How a helical minibinder meets one face of a glycine cleavage H protein

The surface in question belongs to glycine cleavage system protein H from Lactobacillaceae. The binder covers a short target helix carrying T85, E86, L88, Y89 and P91, together with neighboring strand residues such as S40, F44 and R82 and the loop residues D48, H84 and W103. It is a mixed surface: Y89 and F44 are aromatic, L88 is greasy, E86 is acidic, and R82 is basic. All structures and outcomes here are computed, and no binding has been tested in the laboratory.

Target sequence: MINMAGTIDDSRYFWKARATDGNFRIGLSDAAREEFGEISSVTFSTSDKEIRDGHDFLTLESPNTVSDTTVLHSPESGEVVRFHTELLYQPDLINSADRNKNWIVEVY

The binder is a 67-residue minibinder. In its starting model, F29, I33 and F44 pack on target Y89, while E45 packs on R82, H84 and W103. On helix 4, I53 packs on F44, D48 and F83, V56 on T85, and A60 on L88. Q57 and R64 hydrogen-bond to the target's backbone at F44 and S40, and R67 does so at Y89.

Starting binder: MSETERRAREILDEFGNNPERRERIARAFLEFISGLSARDAEVFERVAADYGIADVQALAKLERELR

Predicted structure:
């Protein structure tokens, strides 16, 4: 079995950290940046209100991969407080190692 | 309500309500984001949470295509 619960497990591509307000931020890990290279576009592939473990979460475009497009699946379930919408018009932020720049979503 | 918040809401409302004018609204969005400080970018982010992410993504994609 690739997945223990039959779900896709992309958790190695994300970091999770508690924010000051008690919510959690999820962002793109160093492993993801090393594997996918420079990312040119970010699209959120989930609902406005929640993320669901193993469901489509994030679509990345990168000209340096074999496939131009990678769909990543959410590493957990949670209620969305906000998306990092700046990634939509400044996608280079996700290429930074700075967690204040490469975060994707804040959840309860 | 700050001027940044007021302008952000105006752009997003117009984009959702005026599909025939989306290119013009995306050009206005480009001008708006080019002047944002980091603090004001956070204001836009919080305002955008009140709108459908699909419209926000369409606006941002169109703006990037105009650069």
């Amino acid at each position: 079995m690739i997945n223990m619960a039959g779900t896709i497990d992309d958790s190695r591509y994300f970091w999770k950290a508690r924010a000051t307000d008690g919510n959690f931020r999820i962002g793109l890990s160093d492993a993801a940046r090393e594997e996918f290279g420079e990312i040119s576009s970010v699209t959120f592939s989930t609902s406005d209100k929640e993320i669901r473990d193993g469901h489509d979460f994030l679509t990345l475009e990168s000209p340096n991969t074999v496939s131009d497009t990678t769909v990543l699946h959410s590493p957990e379930s949670g209620e969305v407080v906000r998306f990092h919408t700046e990634l939509l018009y400044q996608p280079d932020l996700i290429n930074s190692a700075d967690r204040n720049k490469n975060w994707i979503v804040e959840v309860y | 309500m700050s001027e940044t918040e007021r302008r952000a809401r105006e752009i997003l409302d117009e984009f959702g309500n005026n599909p025939e004018r989306r290119e013009r609204i995306a050009r206005a969005f480009l001008e708006f984001i080019s002047g944002l400080s980091a603090r004001d970018a956070e204001v836009f982010e919080r305002v955008a949470a009140d709108y459908g992410i699909a419209d926000v993504q369409a606006l941002a994609k169109l703006e990037r295509e105009l650069r």

The first mutant carries E14R+E45D. E14, on helix 1, has no steady target contact; E45, on helix 3, packs on R82, H84 and W103. What happens when one charge is reversed and the other acid is shortened?
Prediction: it scores below the incumbent, which stays. The mutant has no reliable modeled pose, so new contacts cannot be read, and the pair cannot be split into separate effects.

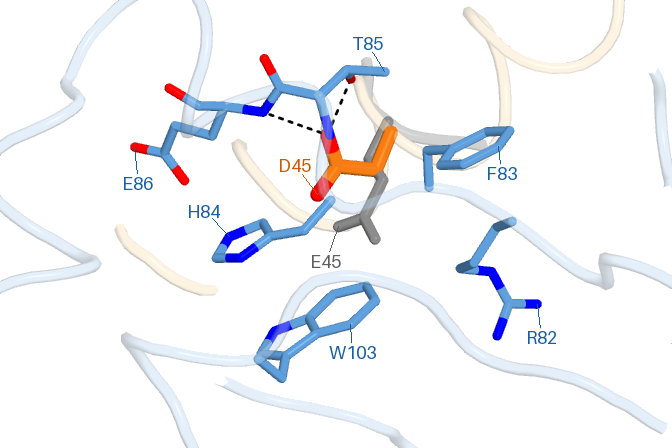
Close-up of E45D, old side chain gray and new one orange, with target residues R82, F83, H84, T85, E86 and W103 in blue. Only one of the repeated predictions is pictured each time, with dashes for its possible hydrogen bonds; only those that persist from model to model count as bonds in the text.

Next comes G52S+E65A. G52, in the loop before helix 4, only grazes target D48, and E65, on helix 4, has no steady contact. Can two such peripheral mutations matter?
Prediction: the mutant scores above the incumbent, and both mutations are carried forward. Neither new residue gains a steady contact. Instead E45, unchanged, now packs on T85 and hydrogen-bonds to its side chain and backbone. The link is perhaps indirect, and the two mutations' shares are unknown.

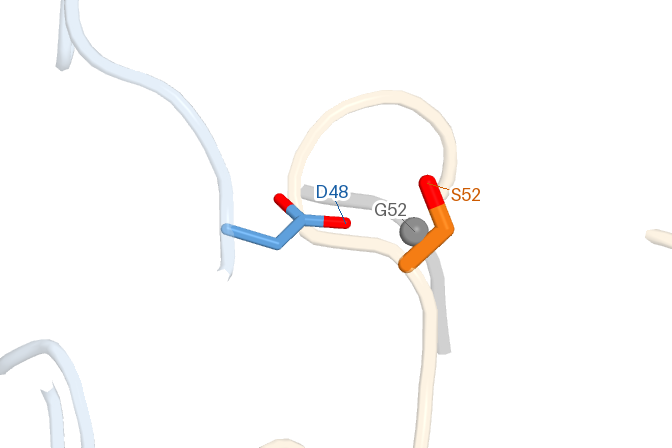
Close-up of G52S, with target residue D48.

R46V+E63R changes helices 3 and 4. R46 sits near target R82, a like charge, and E63 lightly touches Y89. Does removing one positive charge and adding another help?
Prediction: the mutant scores far below the incumbent, so neither mutation is kept. Without a trustworthy pose, the contacts offer no explanation, and the blame cannot be assigned to either mutation.

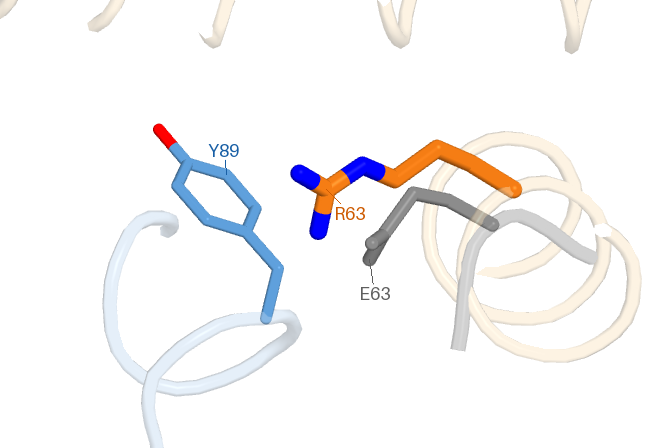
Close-up of E63R, with target residue Y89.

E45D now returns alone. In the incumbent, E45 packs on H84 and T85 and hydrogen-bonds to T85 and to the backbone of T85 and E86, but its negative charge lies close to that of E86. Is a shorter acid an advantage?
Prediction: it scores far above the incumbent, and D45 is carried forward. D45 keeps the hydrogen bonds and the H84 packing, A41 now packs on E86, and R46 packs on R82. A likely reason is that the shorter acid holds its partners with less repulsion from E86.

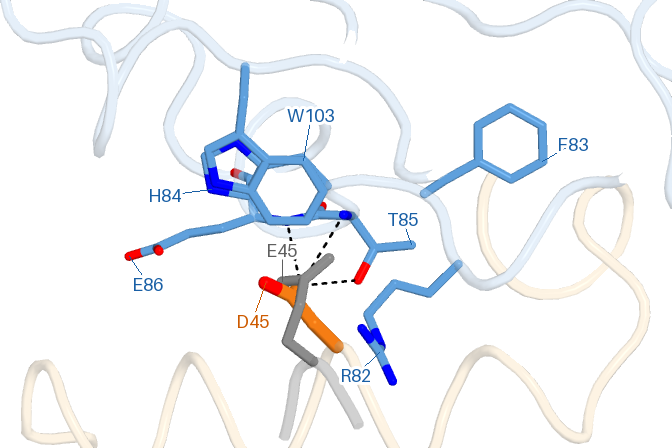
Close-up of E45D, with target residues R82, F83, H84, T85, E86 and W103.

D45N keeps nearly the same size but removes the charge. D45 packs on H84 and hydrogen-bonds to T85 and to the backbone of T85 and E86. Will a neutral amide do the same job?
Prediction: it scores below the incumbent, so D45 stays. N45 retains the hydrogen bonds but loses the packing on H84, and R46 no longer packs on R82. Since size barely changes, the lost negative charge is the probable cause.

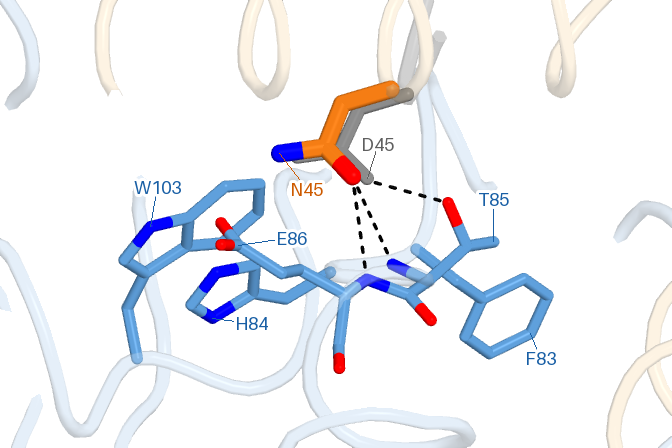
Close-up of D45N, with target residues F83, H84, T85, E86 and W103.

L30H lies on helix 2, where L30 has no steady target contact. What does a polar ring offer in place of a greasy side chain?
Prediction: the mutant scores above the incumbent, and H30 is carried forward. It makes no steady contact either, so the interface does not explain the gain; a polar residue may simply suit a position away from the target better.

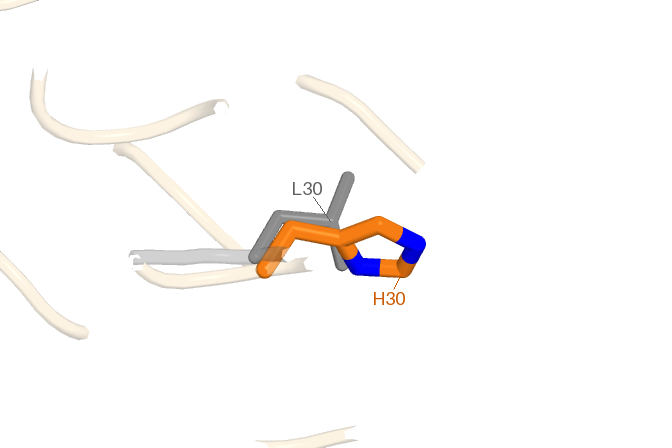
Close-up of L30H, where no target residue is close enough to be drawn.

F44M tests helix 3 against an aromatic partner: binder F44 packs on target Y89. Can a flexible, greasy side chain replace the ring?
Prediction: it scores level with the incumbent, which is retained. M44 makes only light contact with T85 and Y89. Both side chains are large and hydrophobic, which may be why the exchange costs little overall.

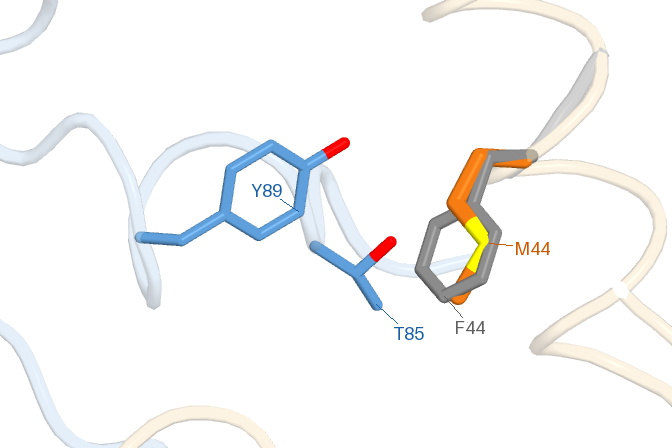
Close-up of F44M, with target residues T85 and Y89.

A54E places an acid on helix 4, where A54 only brushes target D48. Does a negative charge near another one do harm?
Prediction: the mutant scores about the same as the incumbent, and A54 stays. E54 has no steady target contact, so its charge probably remains too far from D48 to count for much.

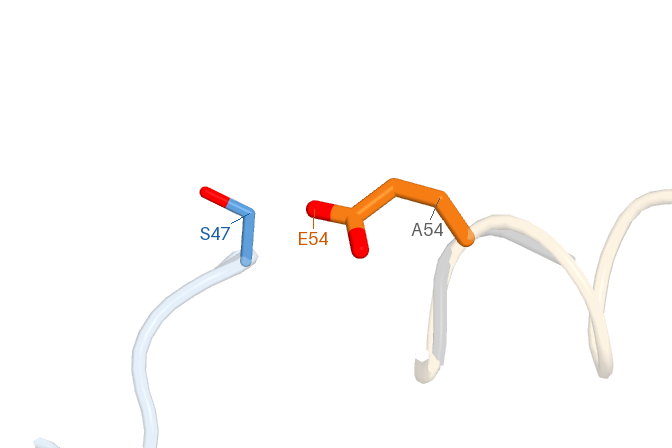
Close-up of A54E, with target residue S47.

I33D+A48Y alters two packing positions. I33, on helix 2, packs on Y89; A48, on helix 3, packs on T85. How does the interface take a charge in one place and a large ring in the other?
Prediction: it scores far below the incumbent, and both mutations are dropped. There is no dependable pose. A charge facing an aromatic ring and a bulky ring replacing alanine are both plausible problems, but this pair cannot separate them.

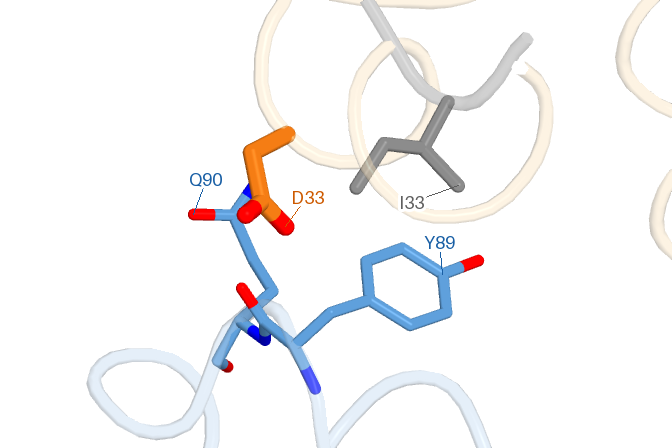
Close-up of I33D, the mutant laid onto the earlier design's pose, with target residues Y89 and Q90.

A54G revisits the position that lightly touches D48, this time removing the side chain. Is that small methyl group needed?
Prediction: the mutant ranks level with the incumbent, which remains. G54 has no steady contact. As with the glutamate, little seems to be at stake here, probably because A54 contributed so little contact.

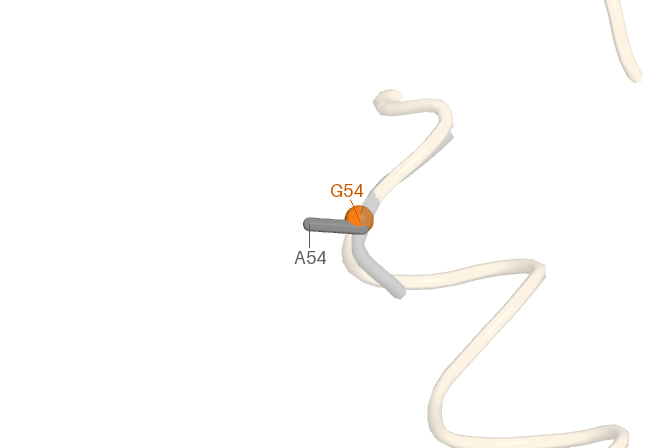
Close-up of A54G, where no target residue is close enough to be drawn.

I53V trims one carbon from helix 4. I53 packs on target F44, D48 and F83, and its backbone hydrogen-bonds to D48. Is the slightly smaller side chain enough?
Prediction: it scores below the incumbent, so I53 stays. V53 still packs on F44 and F83, but both contacts with D48 are gone. The smaller side chain probably fills this site less well.

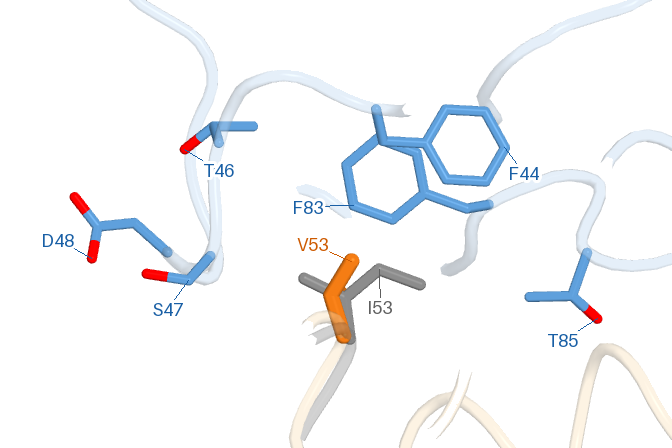
Close-up of I53V, with target residues F44, T46, S47, D48, F83 and T85.

E31A replaces an acid on helix 2 that has no steady target contact. Does its charge matter from there?
Prediction: no clear difference; the mutant scores about level, and E31 is kept. A31 makes no steady contact either, consistent with a position that takes little part in the interface.

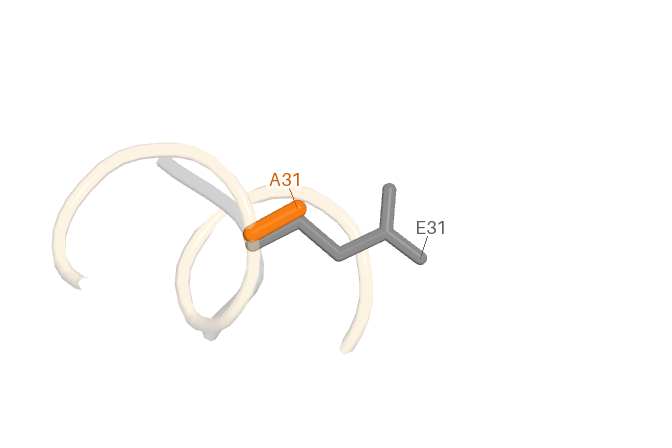
Close-up of E31A, where no target residue is close enough to be drawn.

A48L enlarges a small residue on helix 3 that packs on T85. Would more greasy surface strengthen the contact?
Prediction: the mutant scores far below the incumbent and is rejected. L48 does reach both T85 and Y89, and R64 gains a hydrogen bond to S41. But D45 loses its H84 packing and its hydrogen bond to the T85 backbone, and its charge now lies close to E86. The added bulk likely disturbs its neighbors.

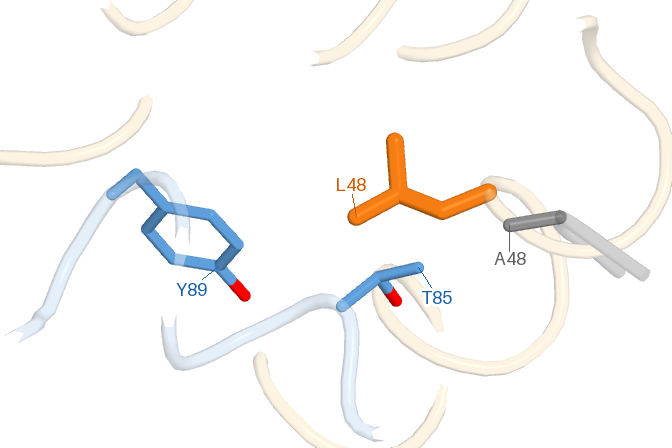
Close-up of A48L, with target residues T85 and Y89.

A41L makes a similar enlargement where A41 packs on target E86. Is there room for leucine?
Prediction: it falls far below the incumbent, so A41 stays. L41 only grazes E86 and Q90, R46 and A49 lose their packing on R82, and R64 shifts its backbone hydrogen bond from S40 to L88. Leucine is probably too large here.

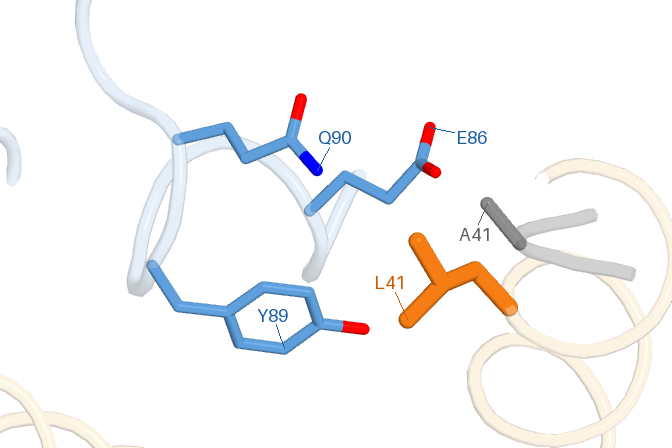
Close-up of A41L, with target residues E86, Y89 and Q90.

A41V asks the same question with a smaller step up in size. Does valine fit beside E86?
Prediction: this mutant too scores far below the incumbent, and A41 is retained. V41 still packs on E86, but D45 leaves H84 and the T85 backbone, moving close to like-charged E86 and hydrogen-bonding to Y89; R46 loses R82. Even modest extra bulk seems to be costly.

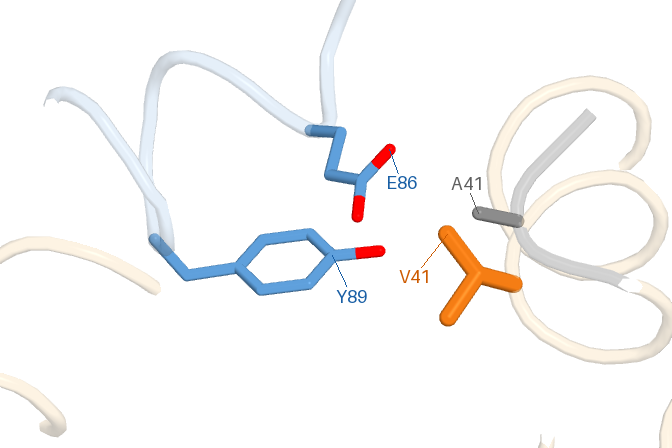
Close-up of A41V, with target residues E86 and Y89.

I33L keeps the size and greasiness of the residue that packs on Y89 and changes only its branching. Is shape important?
Prediction: the mutant scores far below the incumbent, so I33 stays. L33 still packs on Y89, yet A41 loses its packing on E86 and R46 its packing on R82. Shape appears to matter, although the size of the drop is not fully explained by these contacts.

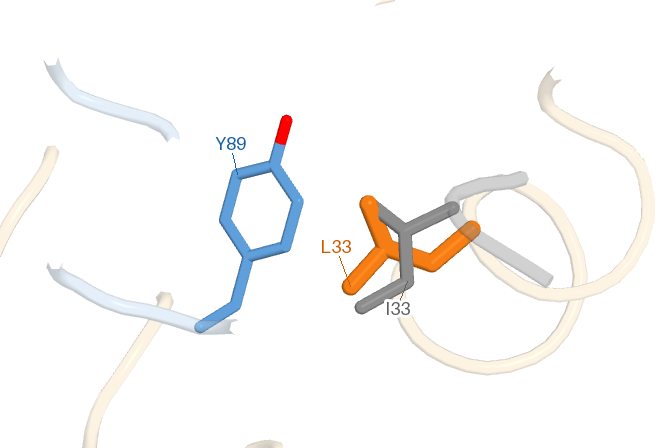
Close-up of I33L, with target residue Y89.

R46E+K61N changes helices 3 and 4. R46 packs on R82 despite the like charge, and K61 lightly touches T43. Does an acid facing R82 improve matters?
Prediction: it scores below the incumbent, and neither mutation is adopted. E46 still packs on R82 and Q57 gains packing on T43, but N61 has no steady contact and R64 no longer packs on Y89. Opposite charges alone would suggest a gain, so the result stays unexplained, and the pair cannot be divided.

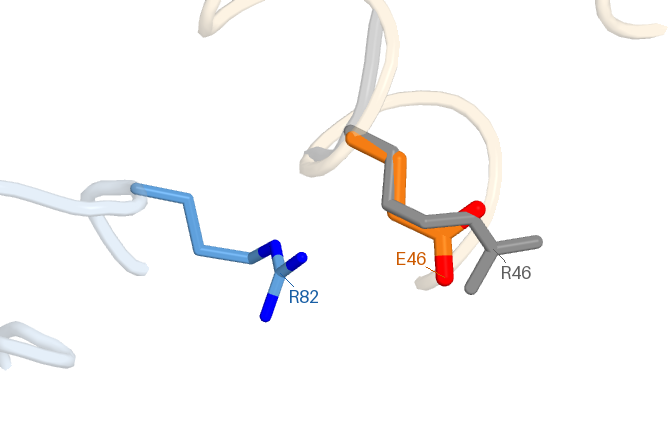
Close-up of R46E, with target residue R82.

The overall best is therefore the starting binder with G52S, E65A, E45D and L30H, predicted to be far better than the start.

Final binder: MSETERRAREILDEFGNNPERRERIARAFHEFISGLSARDAEVFDRVAADYSIADVQALAKLERALR

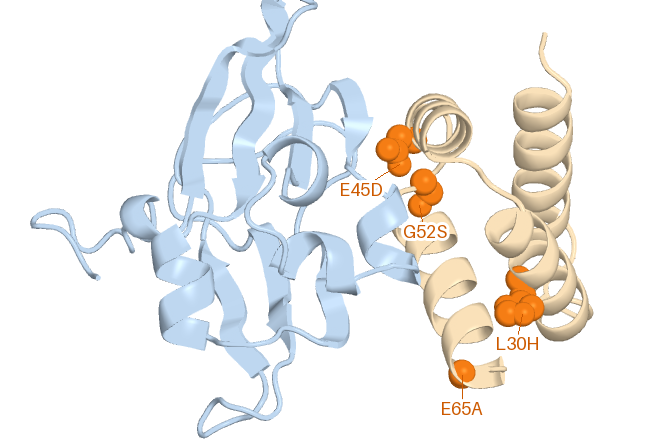
The whole final complex, target pale blue and binder pale orange, with the side chains that differ from the start as orange spheres.

What does this target want from a binder? The predictions favor a greasy patch over Y89, built from F29, I33 and F44. Position 33 prefers isoleucine even to leucine, while 44 accepts phenylalanine or methionine. Beside it, position 45 wants a short acid that reaches H84, T85 and the backbone of T85 and E86: glutamate and asparagine both score lower in the later background, though aspartate's first appearance, paired with E14R, did not succeed. Positions 41 and 48 want small alanine, and added bulk there is best avoided. Position 53 favors isoleucine against F44, D48 and F83. Arginine at 46 is the safer choice, but its replacements were only tried in pairs. Positions 31 and 54 tolerate change. The gains from H30 and from the S52 and A65 pair come without new contacts of their own, a reminder that residues away from the target can still shift a prediction.